# An antibody Fv against a baseplate J/gp47 family protein

A tryptophan on a β-strand is the landmark of this site on a baseplate J/gp47 family protein from Symbiopectobacterium. Nearby lie several leucines, the start of a helix and the end of the chain. The structures and binding outcomes described here are all in silico predictions, not measurements.

Target sequence: MAGVTSAYVYPLRRGLGTVDVVITSADGLPSTDIISALRTYIDDVRPVTAKNTMVLGTTVKTIDITVWVLLNGISLADATAAIITALTDYIKTLAPGDPFIRSQAEMIISQVSGVVDRNITLPAVNVYPVTDENKIEWMRAGNIEVVAL

Starting Fv: VH: DVQLQESGPSLVKPSQTLSLTCSVTGDSVTSGPWSWIRKFPGNRLEYMGYVFPSGIAFYNPSLKSRISITRDTSKNQYYLDLNSVTTEDTATYYCANGPRGYWGQGTLVTVSA VL: DIVLTQSPATLSVTPGNSVSLSCRASQSVSKYLHWYQQKSHESPRLLIKYASTLESGIPSRFRGRGRGTRFRLSINSVETEDFGMYFCQQFNWYPPTFGGGTKLEIK

Predicted structure:
């Protein structure tokens, strides 16, 4: 399907007998034209037993991160660049509907060479996407601030 | 409003331990690193060290093993202990969070016999 | 340790005139440099963070520029309240270090 980068299938998301197909495009959010075209295609090919199928795009939820770091043997400039890259890469692995897990992000930051300790102050807890039958949130990186001293 | 207030003795004898307390209001002592900075006569500033939210402290190597920075989260305070002081430790001592622009009023500590 | 050299040591200016203060680092500190003002009997006051970002509540006549090893603080149309000491501080490398200061005084 042209204009679709990825498709994710979520059975039972709206209850028994449901299947949700969530699509993304090269620019992140598919157009209504792309969603409509895919819905028509799926209606043409779906099994009879999958009668309650829904096709939707994503709602972007940006996540801002502030992390305090204790460094040894690395400048703040170099640590900041490495941490931004690592966290951006982690957030890119999140599928629509996936939560941001703070402890996973802290582990990723700790793996950066020269980081002795870290503490994410924003967000203070895991960030969960909204559960809504008509939309699905997709985590994207917002502002990532690395602070020392 | 975040406020920092230093407290402790203004006069300490050589060879003794200088002990200061920073009381933090309006923010948690666990919200970010909290520092001790001193200003010598003649306007020279020295960053002494800080305590990280985990309780791990990091010190200026120039102070070697003489310095200890600790905290008490239940009192929302953090502390400076400087061992084996000499007259060259006479300075105004500040508690601070530099990145957020928070500084205490400073306390002058004189080391003399 | 990173040495920060501030010049001039003293700067005399008539209120209303503009000034520029210099801070040079012994090696690159990227943008990780703060400017502080300290008046007599007061604690340091953060003016400029990350070399060029004006701190909230600081008058717009203050402006920071620079990156790497050369930094300047400009004060357009100096006011009588601006007299005092000015320090740069780097925080790219541990331990953070301060410059020796520039005294801004009335001419």
């Amino acid at each position: 399907m042209a204009g679709v980068t990825s498709a994710y299938v979520y059975p039972l998301r709206r209850g028994l007998g449901t299947v949700d197909v969530v699509i993304t495009s090269a620019d992140g959010l598919p157009s209504t034209d792309i969603i409509s075209a895919l819905r028509t295609y799926i209606d043409d090919v779906r099994p009879v037993t999958a009668k309650n199928t829904m096709v939707l795009g994503t709602t972007v939820k940006t996540i801002d991160i502030t992390v305090w770091v204790l460094l040894n043997g690395i400048s703040l400039a170099d640590a900041t660049a490495a941490i931004i890259t690592a966290l951006t890469d982690y957030i890119k692995t999140l599928a629509p509907g996936d939560p941001f897990i703070r402890s996973q992000a802290e582990m990723i930051i700790s793996q950066v060479s020269g980081v002795v300790d870290r503490n994410i102050t924003l967000p203070a807890v895991n960030v969960y996407p909204v559960t809504d039958e008509n939309k699905i949130e997709w985590m994207r990186a917002g502002n990532i601030e690395v602070v020392a001293l | 409003d975040v406020q920092l207030q230093e407290s402790g003795p203004s006069l300490v004898k050589p060879s003794q331990t200088l002990s200061l307390t920073c009381s933090v209001t309006g923010d948690s002592v666990t919200s970010g690193p909290w520092s001790w900075i001193r200003k010598f006569p003649g306007n020279r500033l020295e960053y002494m060290g800080y305590v990280f939210p985990s309780g791990i402290a990091f010190y200026n190597p120039s102070l070697k093993s003489r310095i200890s920075i600790t905290r008490d989260t239940s009192k929302n305070q953090y502390y400076l202990d400087l061992n084996s002081v000499t007259t060259e430790d006479t300075a105004t001592y500040y508690c601070a969070n530099g990145p957020r622009g928070y500084w205490g009023q400073g306390t002058l500590v004189t080391v003399s016999a | 340790d990173i040495v920060l050299t501030q010049s001039p040591a003293t700067l005399s200016v008539t209120p209303g005139n503009s000034v520029s203060l210099s801070c040079r680092a012994s090696q690159s500190v990227s943008k990780y440099l703060h400017w502080y003002q300290q008046k007599s009997h007061e604690s340091p006051r953060l003016l400029i963070k990350y070399a060029s970002t004006l701190e909230s509540g600081i008058p717009s006549r203050f402006r920071g520029r620079g990156r790497g090893t050369r930094f300047r603080l400009s004060i357009n149309s100096v006011e009588t309240e601006d007299f005092g000491m000015y320090f740069c501080q780097q925080f790219n490398w541990y331990p953070p270090t301060f410059g020796g200061g520039t005294k801004l005084e009335i001419k």

Binder residues are marked HC (heavy chain) or LC (light chain) and numbered sequentially along each chain. Unmarked residues belong to the target. Each candidate is built on and compared with the template, the best design so far.

At the start, the HC loops cover the strand residues Trp68 to Leu70 and Asp117 to Asn119. The LC meets the helix at Leu76 and Ala77, and both chains touch the terminal Leu149.

## HC R100K, LC Y32H, LC F91Y and LC W93F

The candidate with HC R100K and LC Y32H, F91Y and W93F shows parity in predicted affinity. In CDR-H3, HC Lys100 lies against Trp68 as the arginine does. LC His32 in CDR-L1 still covers Leu76 and Ala77, and LC Tyr91 in CDR-L3 still meets Leu76.

The smaller LC Phe93 keeps Ser75 but loses Ile74, and LC Asn92 drops a hydrogen bond to the Leu76 backbone. Similar side chains seem able to do much the same work, and the template stays.

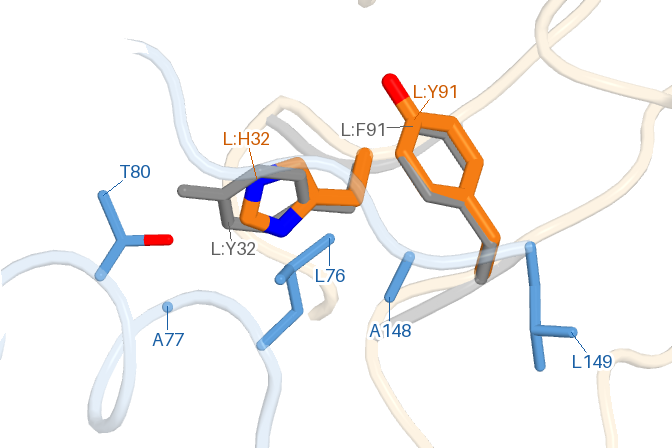
LC Y32H and F91Y near Leu76, Ala77 and Thr80, with old side chains gray, new ones orange and target residues blue. In every panel, a dashed line is a polar contact in that particular model; a bond that most other predictions lack is treated as absent in the text.

## HC Y50W

In this model, HC Y50W appears to leave the binder worse at binding the target. Tyrosine and tryptophan at this CDR-H2 position both rest on Leu70 and Leu149, but LC Tyr94 now loses Leu149. The larger indole may crowd the junction between the chains, though the contacts do not establish a cause. HC Tyr50 is retained.

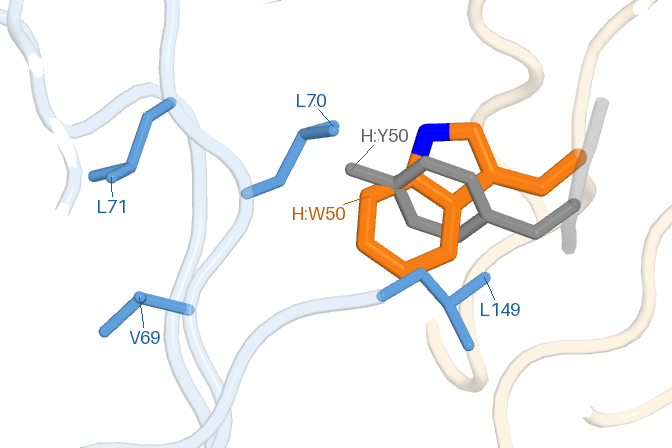
HC Y50W beside Leu70, Leu71 and Leu149.

## LC N92G

In this binder, LC N92G is predicted to reduce binding sharply. The side chain of LC Asn92 in CDR-L3 hydrogen-bonds to the backbone of Leu76 and Ala77. Glycine keeps only the backbone-to-backbone bond with Leu76, and LC Tyr94 slips off Leu149.

The first turn of a helix has backbone NH groups without partners, so the asparagine probably serves as a cap that glycine cannot supply. The template is unchanged.

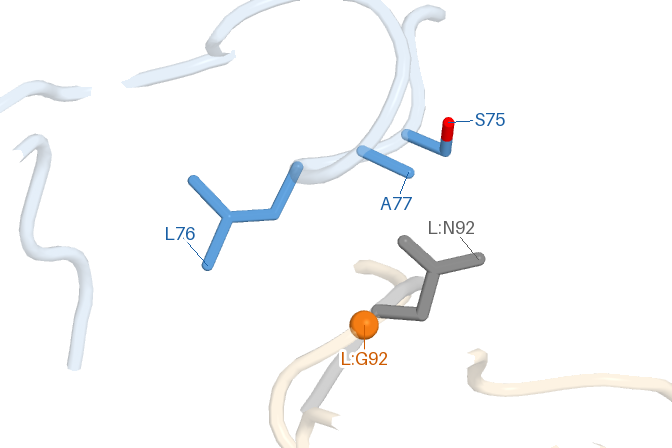
LC N92G beside Ser75, Leu76 and Ala77.

## LC Y50N

In the presence of LC Y50N, predicted binding appears unaffected. The CDR-L2 tyrosine only grazes Glu145, and the shorter asparagine makes no lasting contact. The ring apparently contributes little in this template, which is kept.

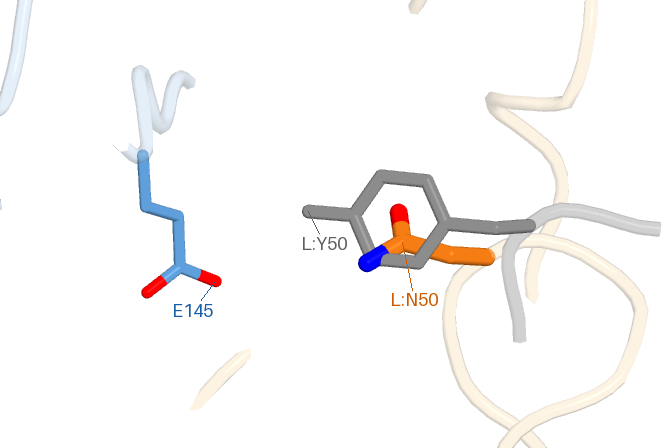
LC Y50N near Glu145.

## HC P33V

The modelled interface after HC P33V is plausibly as stable as before. Valine takes over the contact that the CDR-H1 proline makes with Trp68. Both offer the indole a small nonpolar surface, which may be all it needs here. The template keeps proline.

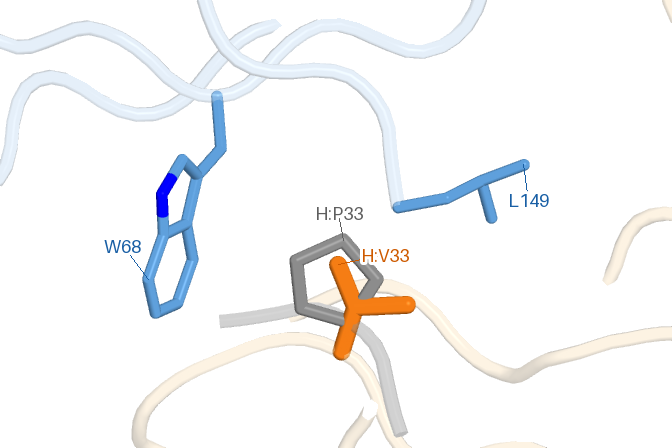
HC P33V beside Trp68 and Leu149.

## HC N97R, LC S30D, LC Y32I and LC N92E

Should HC N97R and LC S30D, Y32I and N92E be made, recognition of the target is expected to deteriorate greatly. The candidate has no reliable pose, so its contacts cannot be read.

In the template, HC Asn97 and LC Ser30 only brush Trp68 and Ala77, respectively, while LC Tyr32 and LC Asn92 hold the start of the helix. Disturbing that pair is a plausible cause, but no single substitution can be blamed. None is kept.

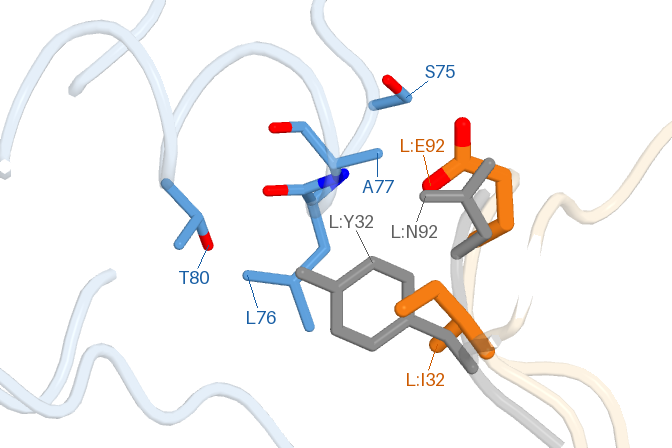
LC N92E and Y32I laid onto the template's pose near Ser75, Leu76, Ala77 and Thr80.

## LC Y94N

The LC Y94N candidate shows a gain in predicted affinity. The CDR-L3 tyrosine leans on Leu149, whereas asparagine hydrogen-bonds to the backbone of Leu71. Elsewhere, LC Tyr50 gains a hydrogen bond to Glu145 and HC Ile56 loses Leu70.

A short amide suits an accessible strand backbone, and this bond may be worth more than another contact with Leu149, which the HC already covers. This candidate becomes the template.

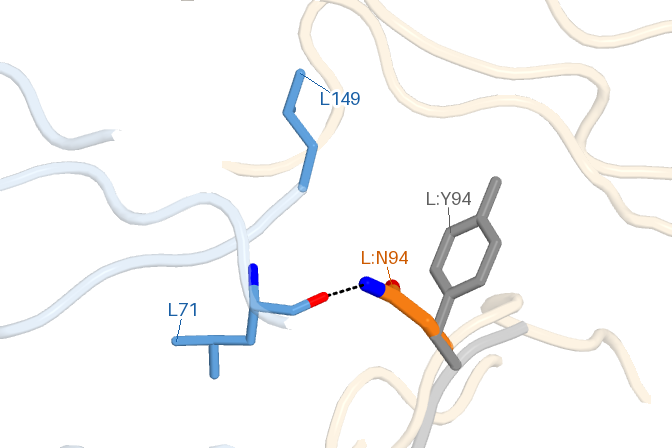
LC Y94N beside Leu71 and Leu149.

## HC G32L, HC P53L, HC P99E and LC W93Y

In this model, HC G32L, P53L and P99E with LC W93Y appear to leave the binder better at binding the target. In CDR-H1, HC Leu32 reaches Trp68, where glycine only skims Asn119. In CDR-H2, HC Leu53 keeps the proline's contact with Asn119 and adds Trp68. HC Glu99 in CDR-H3 retains Trp68 and Val147, but gives up Leu149 and brings a like charge close to Glu145. LC Tyr93 stays on Ser75.

HC Ile56 regains Leu70 as HC Phe58 draws back from it. HC Arg100 leaves Trp68, and the LC Tyr50 bond to Glu145 disappears. Fuller nonpolar cover of Trp68 may outweigh these losses, although the substitutions are not tested separately. All four enter the template.

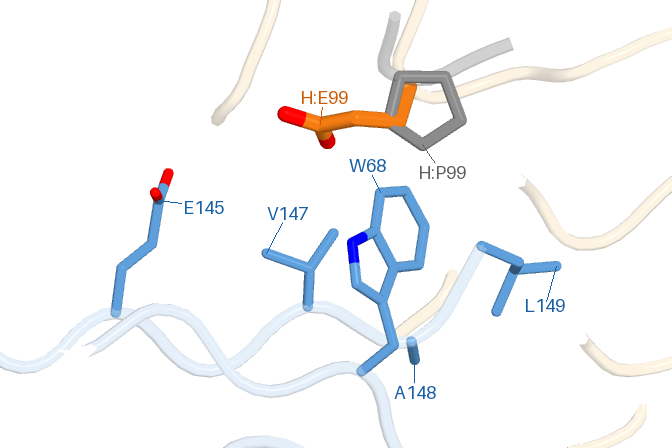
HC P99E among Trp68, Glu145, Val147 and Leu149.

## HC F58I, HC G98P, LC Y50P and LC N94G

In this binder, HC F58I and G98P with LC Y50P and N94G reduce predicted binding. HC Ile58 sits more firmly on Leu70 than the phenylalanine, but HC Tyr50 loses that leucine. The prolines at HC 98 and LC 50 give up faint contacts with Leu149 and Val147, respectively, and LC Gly94 cannot keep the bond to Leu71.

New contacts of HC Arg100 with Trp68 and LC Pro96 with Leu149 do not make up the difference. The missing Leu71 bond is one likely cost, and the prolines may also strain their loops. The template stands.

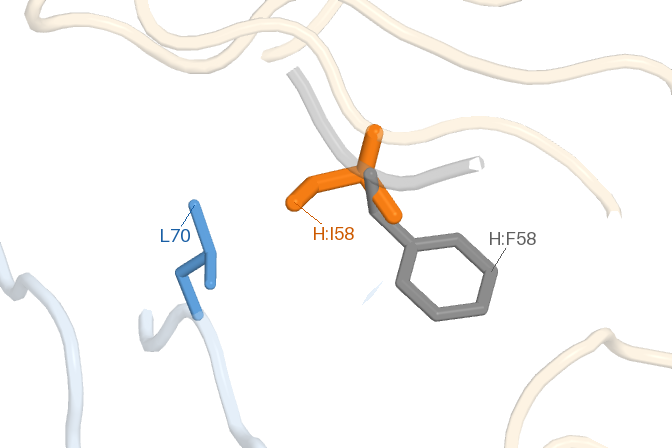
HC F58I beside Leu70.

## LC N92L

In the presence of LC N92L, predicted binding appears greatly diminished. Leucine fits against Ser75, Leu76 and Ala77 and preserves the backbone-to-backbone bond, but its side chain cannot form hydrogen bonds. Glycine and leucine both fare badly, which suggests that the helix needs a polar partner and that bulk is no substitute. LC Asn92 stays.

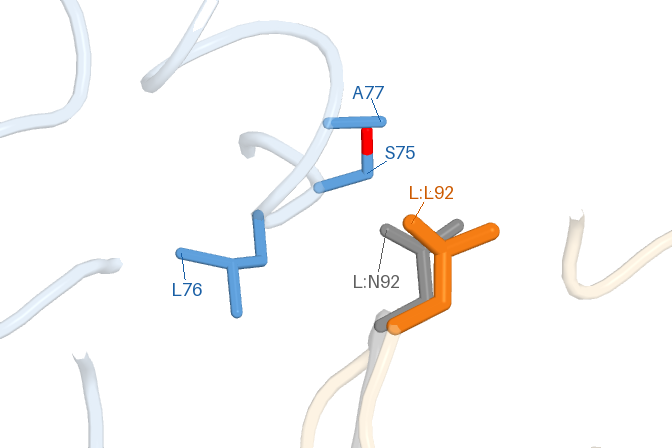
LC N92L beside Ser75, Leu76 and Ala77.

## HC Y50M, HC F52L, HC E99W and LC Y32L

The modelled interface after HC Y50M, F52L and E99W with LC Y32L is plausibly far less stable. No dependable pose emerges.

The candidate removes the rings of HC Tyr50 over Leu70 and Leu149, LC Tyr32 over the helix, and HC Phe52, which spans Trp68, Val69, Leu70, Asp117 and Arg118. It also puts a bulky indole at HC 99, which faces Trp68 and Val147 in the template. Either lost flat surface or crowding could be responsible, and the candidate is set aside.

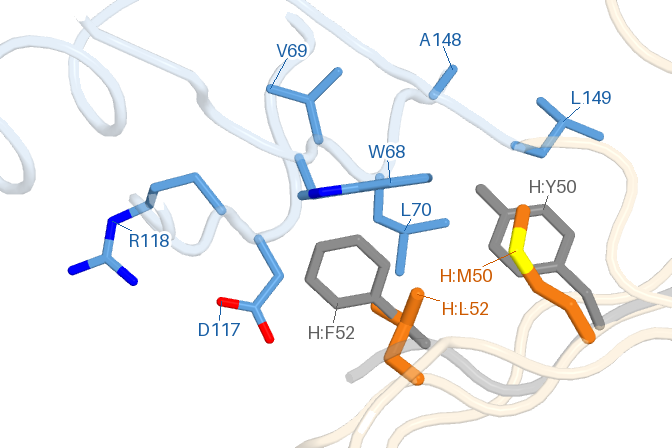
HC F52L and Y50M laid onto the template's pose near Trp68, Leu70, Asp117 and Leu149.

## HC F58Y

Should HC F58Y be made, predicted recognition of the target will continue essentially unaltered. Either ring makes only glancing contact with Leu70, and the added hydroxyl finds no target partner. The template keeps phenylalanine.

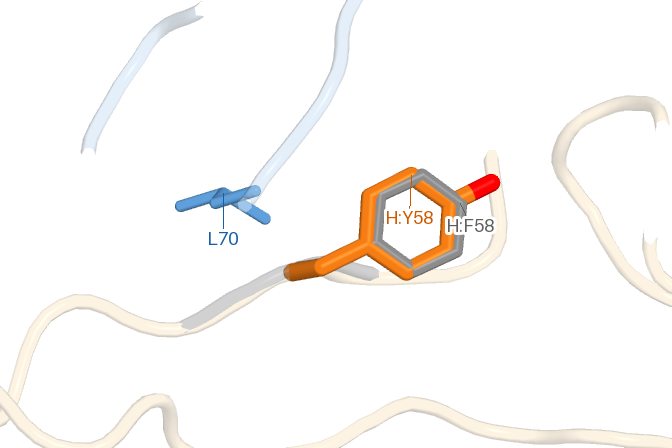
HC F58Y near Leu70.

## HC Y50I, HC F52G, HC L53V and LC Y32E

The candidate with HC Y50I, F52G and L53V and LC Y32E shows a large loss in predicted affinity. Its placement on the target is too uncertain to assign contacts.

The HC substitutions shrink the CDR-H2 surface that covers Trp68, Leu70, Asn119 and Leu149, while LC Glu32 replaces the ring over Leu76 and Ala77 with a charge. Both sides of the interface probably suffer, in unknown proportions. The template is retained.

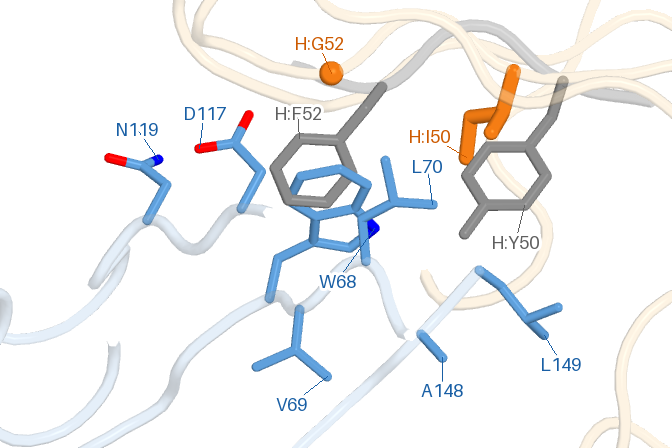
HC F52G and Y50I with Trp68, Leu70, Asp117 and Leu149.

## HC E99D, LC S30G, LC Y32F and LC N92D

In this model, HC E99D with LC S30G, Y32F and N92D appears to leave the binder worse at binding the target. HC Asp99 keeps Trp68 and is no longer close to Glu145, but loses Val147. LC Gly30 gives up a light touch on Ala77, and LC Phe32 still covers Leu76 and Ala77.

LC Asp92 preserves the asparagine's hydrogen bonds and adds contact with Ser75. LC Tyr93 gains Ile74, and LC Pro96 gains Leu149. With so much intact, the contacts do not clearly explain the decline, though burying a charge at LC 92 might contribute. The template stays.

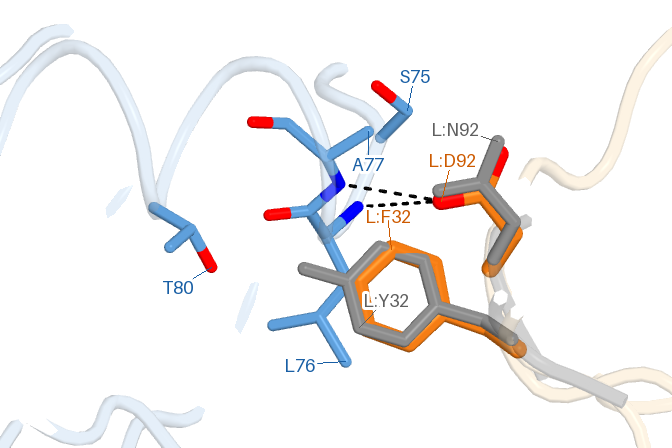
LC N92D and Y32F near Ser75, Leu76, Ala77 and Thr80.

## HC F52Y

In this binder, HC F52Y does not appreciably alter predicted binding. Tyrosine keeps the phenylalanine's contacts and adds hydrogen bonds to Asn119 and to the backbone of Trp68 and Asn119. These may only repay the cost of stripping water from the hydroxyl. HC Phe52 remains.

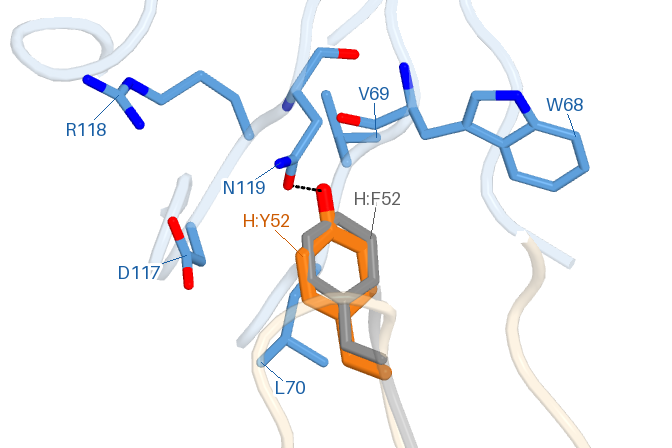
HC F52Y against Trp68 to Leu70 and Asp117 to Asn119.

## The final design

The best design carries HC G32L, P53L and P99E with LC W93Y and Y94N. It is predicted to bind far better than the starting Fv, with a confidently modelled interface.

Final Fv: VH: DVQLQESGPSLVKPSQTLSLTCSVTGDSVTSLPWSWIRKFPGNRLEYMGYVFLSGIAFYNPSLKSRISITRDTSKNQYYLDLNSVTTEDTATYYCANGERGYWGQGTLVTVSA VL: DIVLTQSPATLSVTPGNSVSLSCRASQSVSKYLHWYQQKSHESPRLLIKYASTLESGIPSRFRGRGRGTRFRLSINSVETEDFGMYFCQQFNYNPPTFGGGTKLEIK

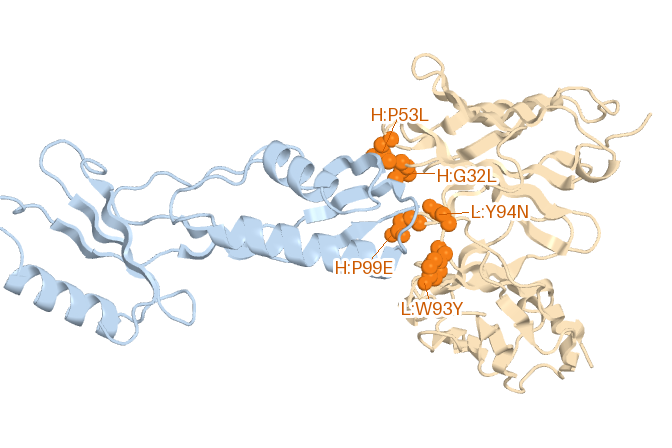
The final complex, with the target pale blue, the binder pale orange and side chains that differ from the start as orange spheres.

## What this target wants from a binder

The predictions favor short polar side chains facing the target's backbone. The clearest cases are LC Asn92 at the start of the Leu76–Ala77 helix and LC Asn94 beside Leu71.

They also favor broad nonpolar cover of the strands: phenylalanine or tyrosine at HC 52, tyrosine at HC 50 over Leu70 and Leu149, and a small nonpolar residue at HC 33 against Trp68. Leucines at HC 32 and 53 extend that cover, and rings at LC 32 and 91 shield Leu76, though these positions are varied only in groups. HC Ser54 supplies a hydrogen bond to Asp117, but is untested. HC 58 and LC 50 each tolerate a substitution made alone.

The predictions argue against glycine or leucine at LC 92, tryptophan at HC 50, and removing several interface rings at once. Extra contacts alone do not ensure better predicted binding.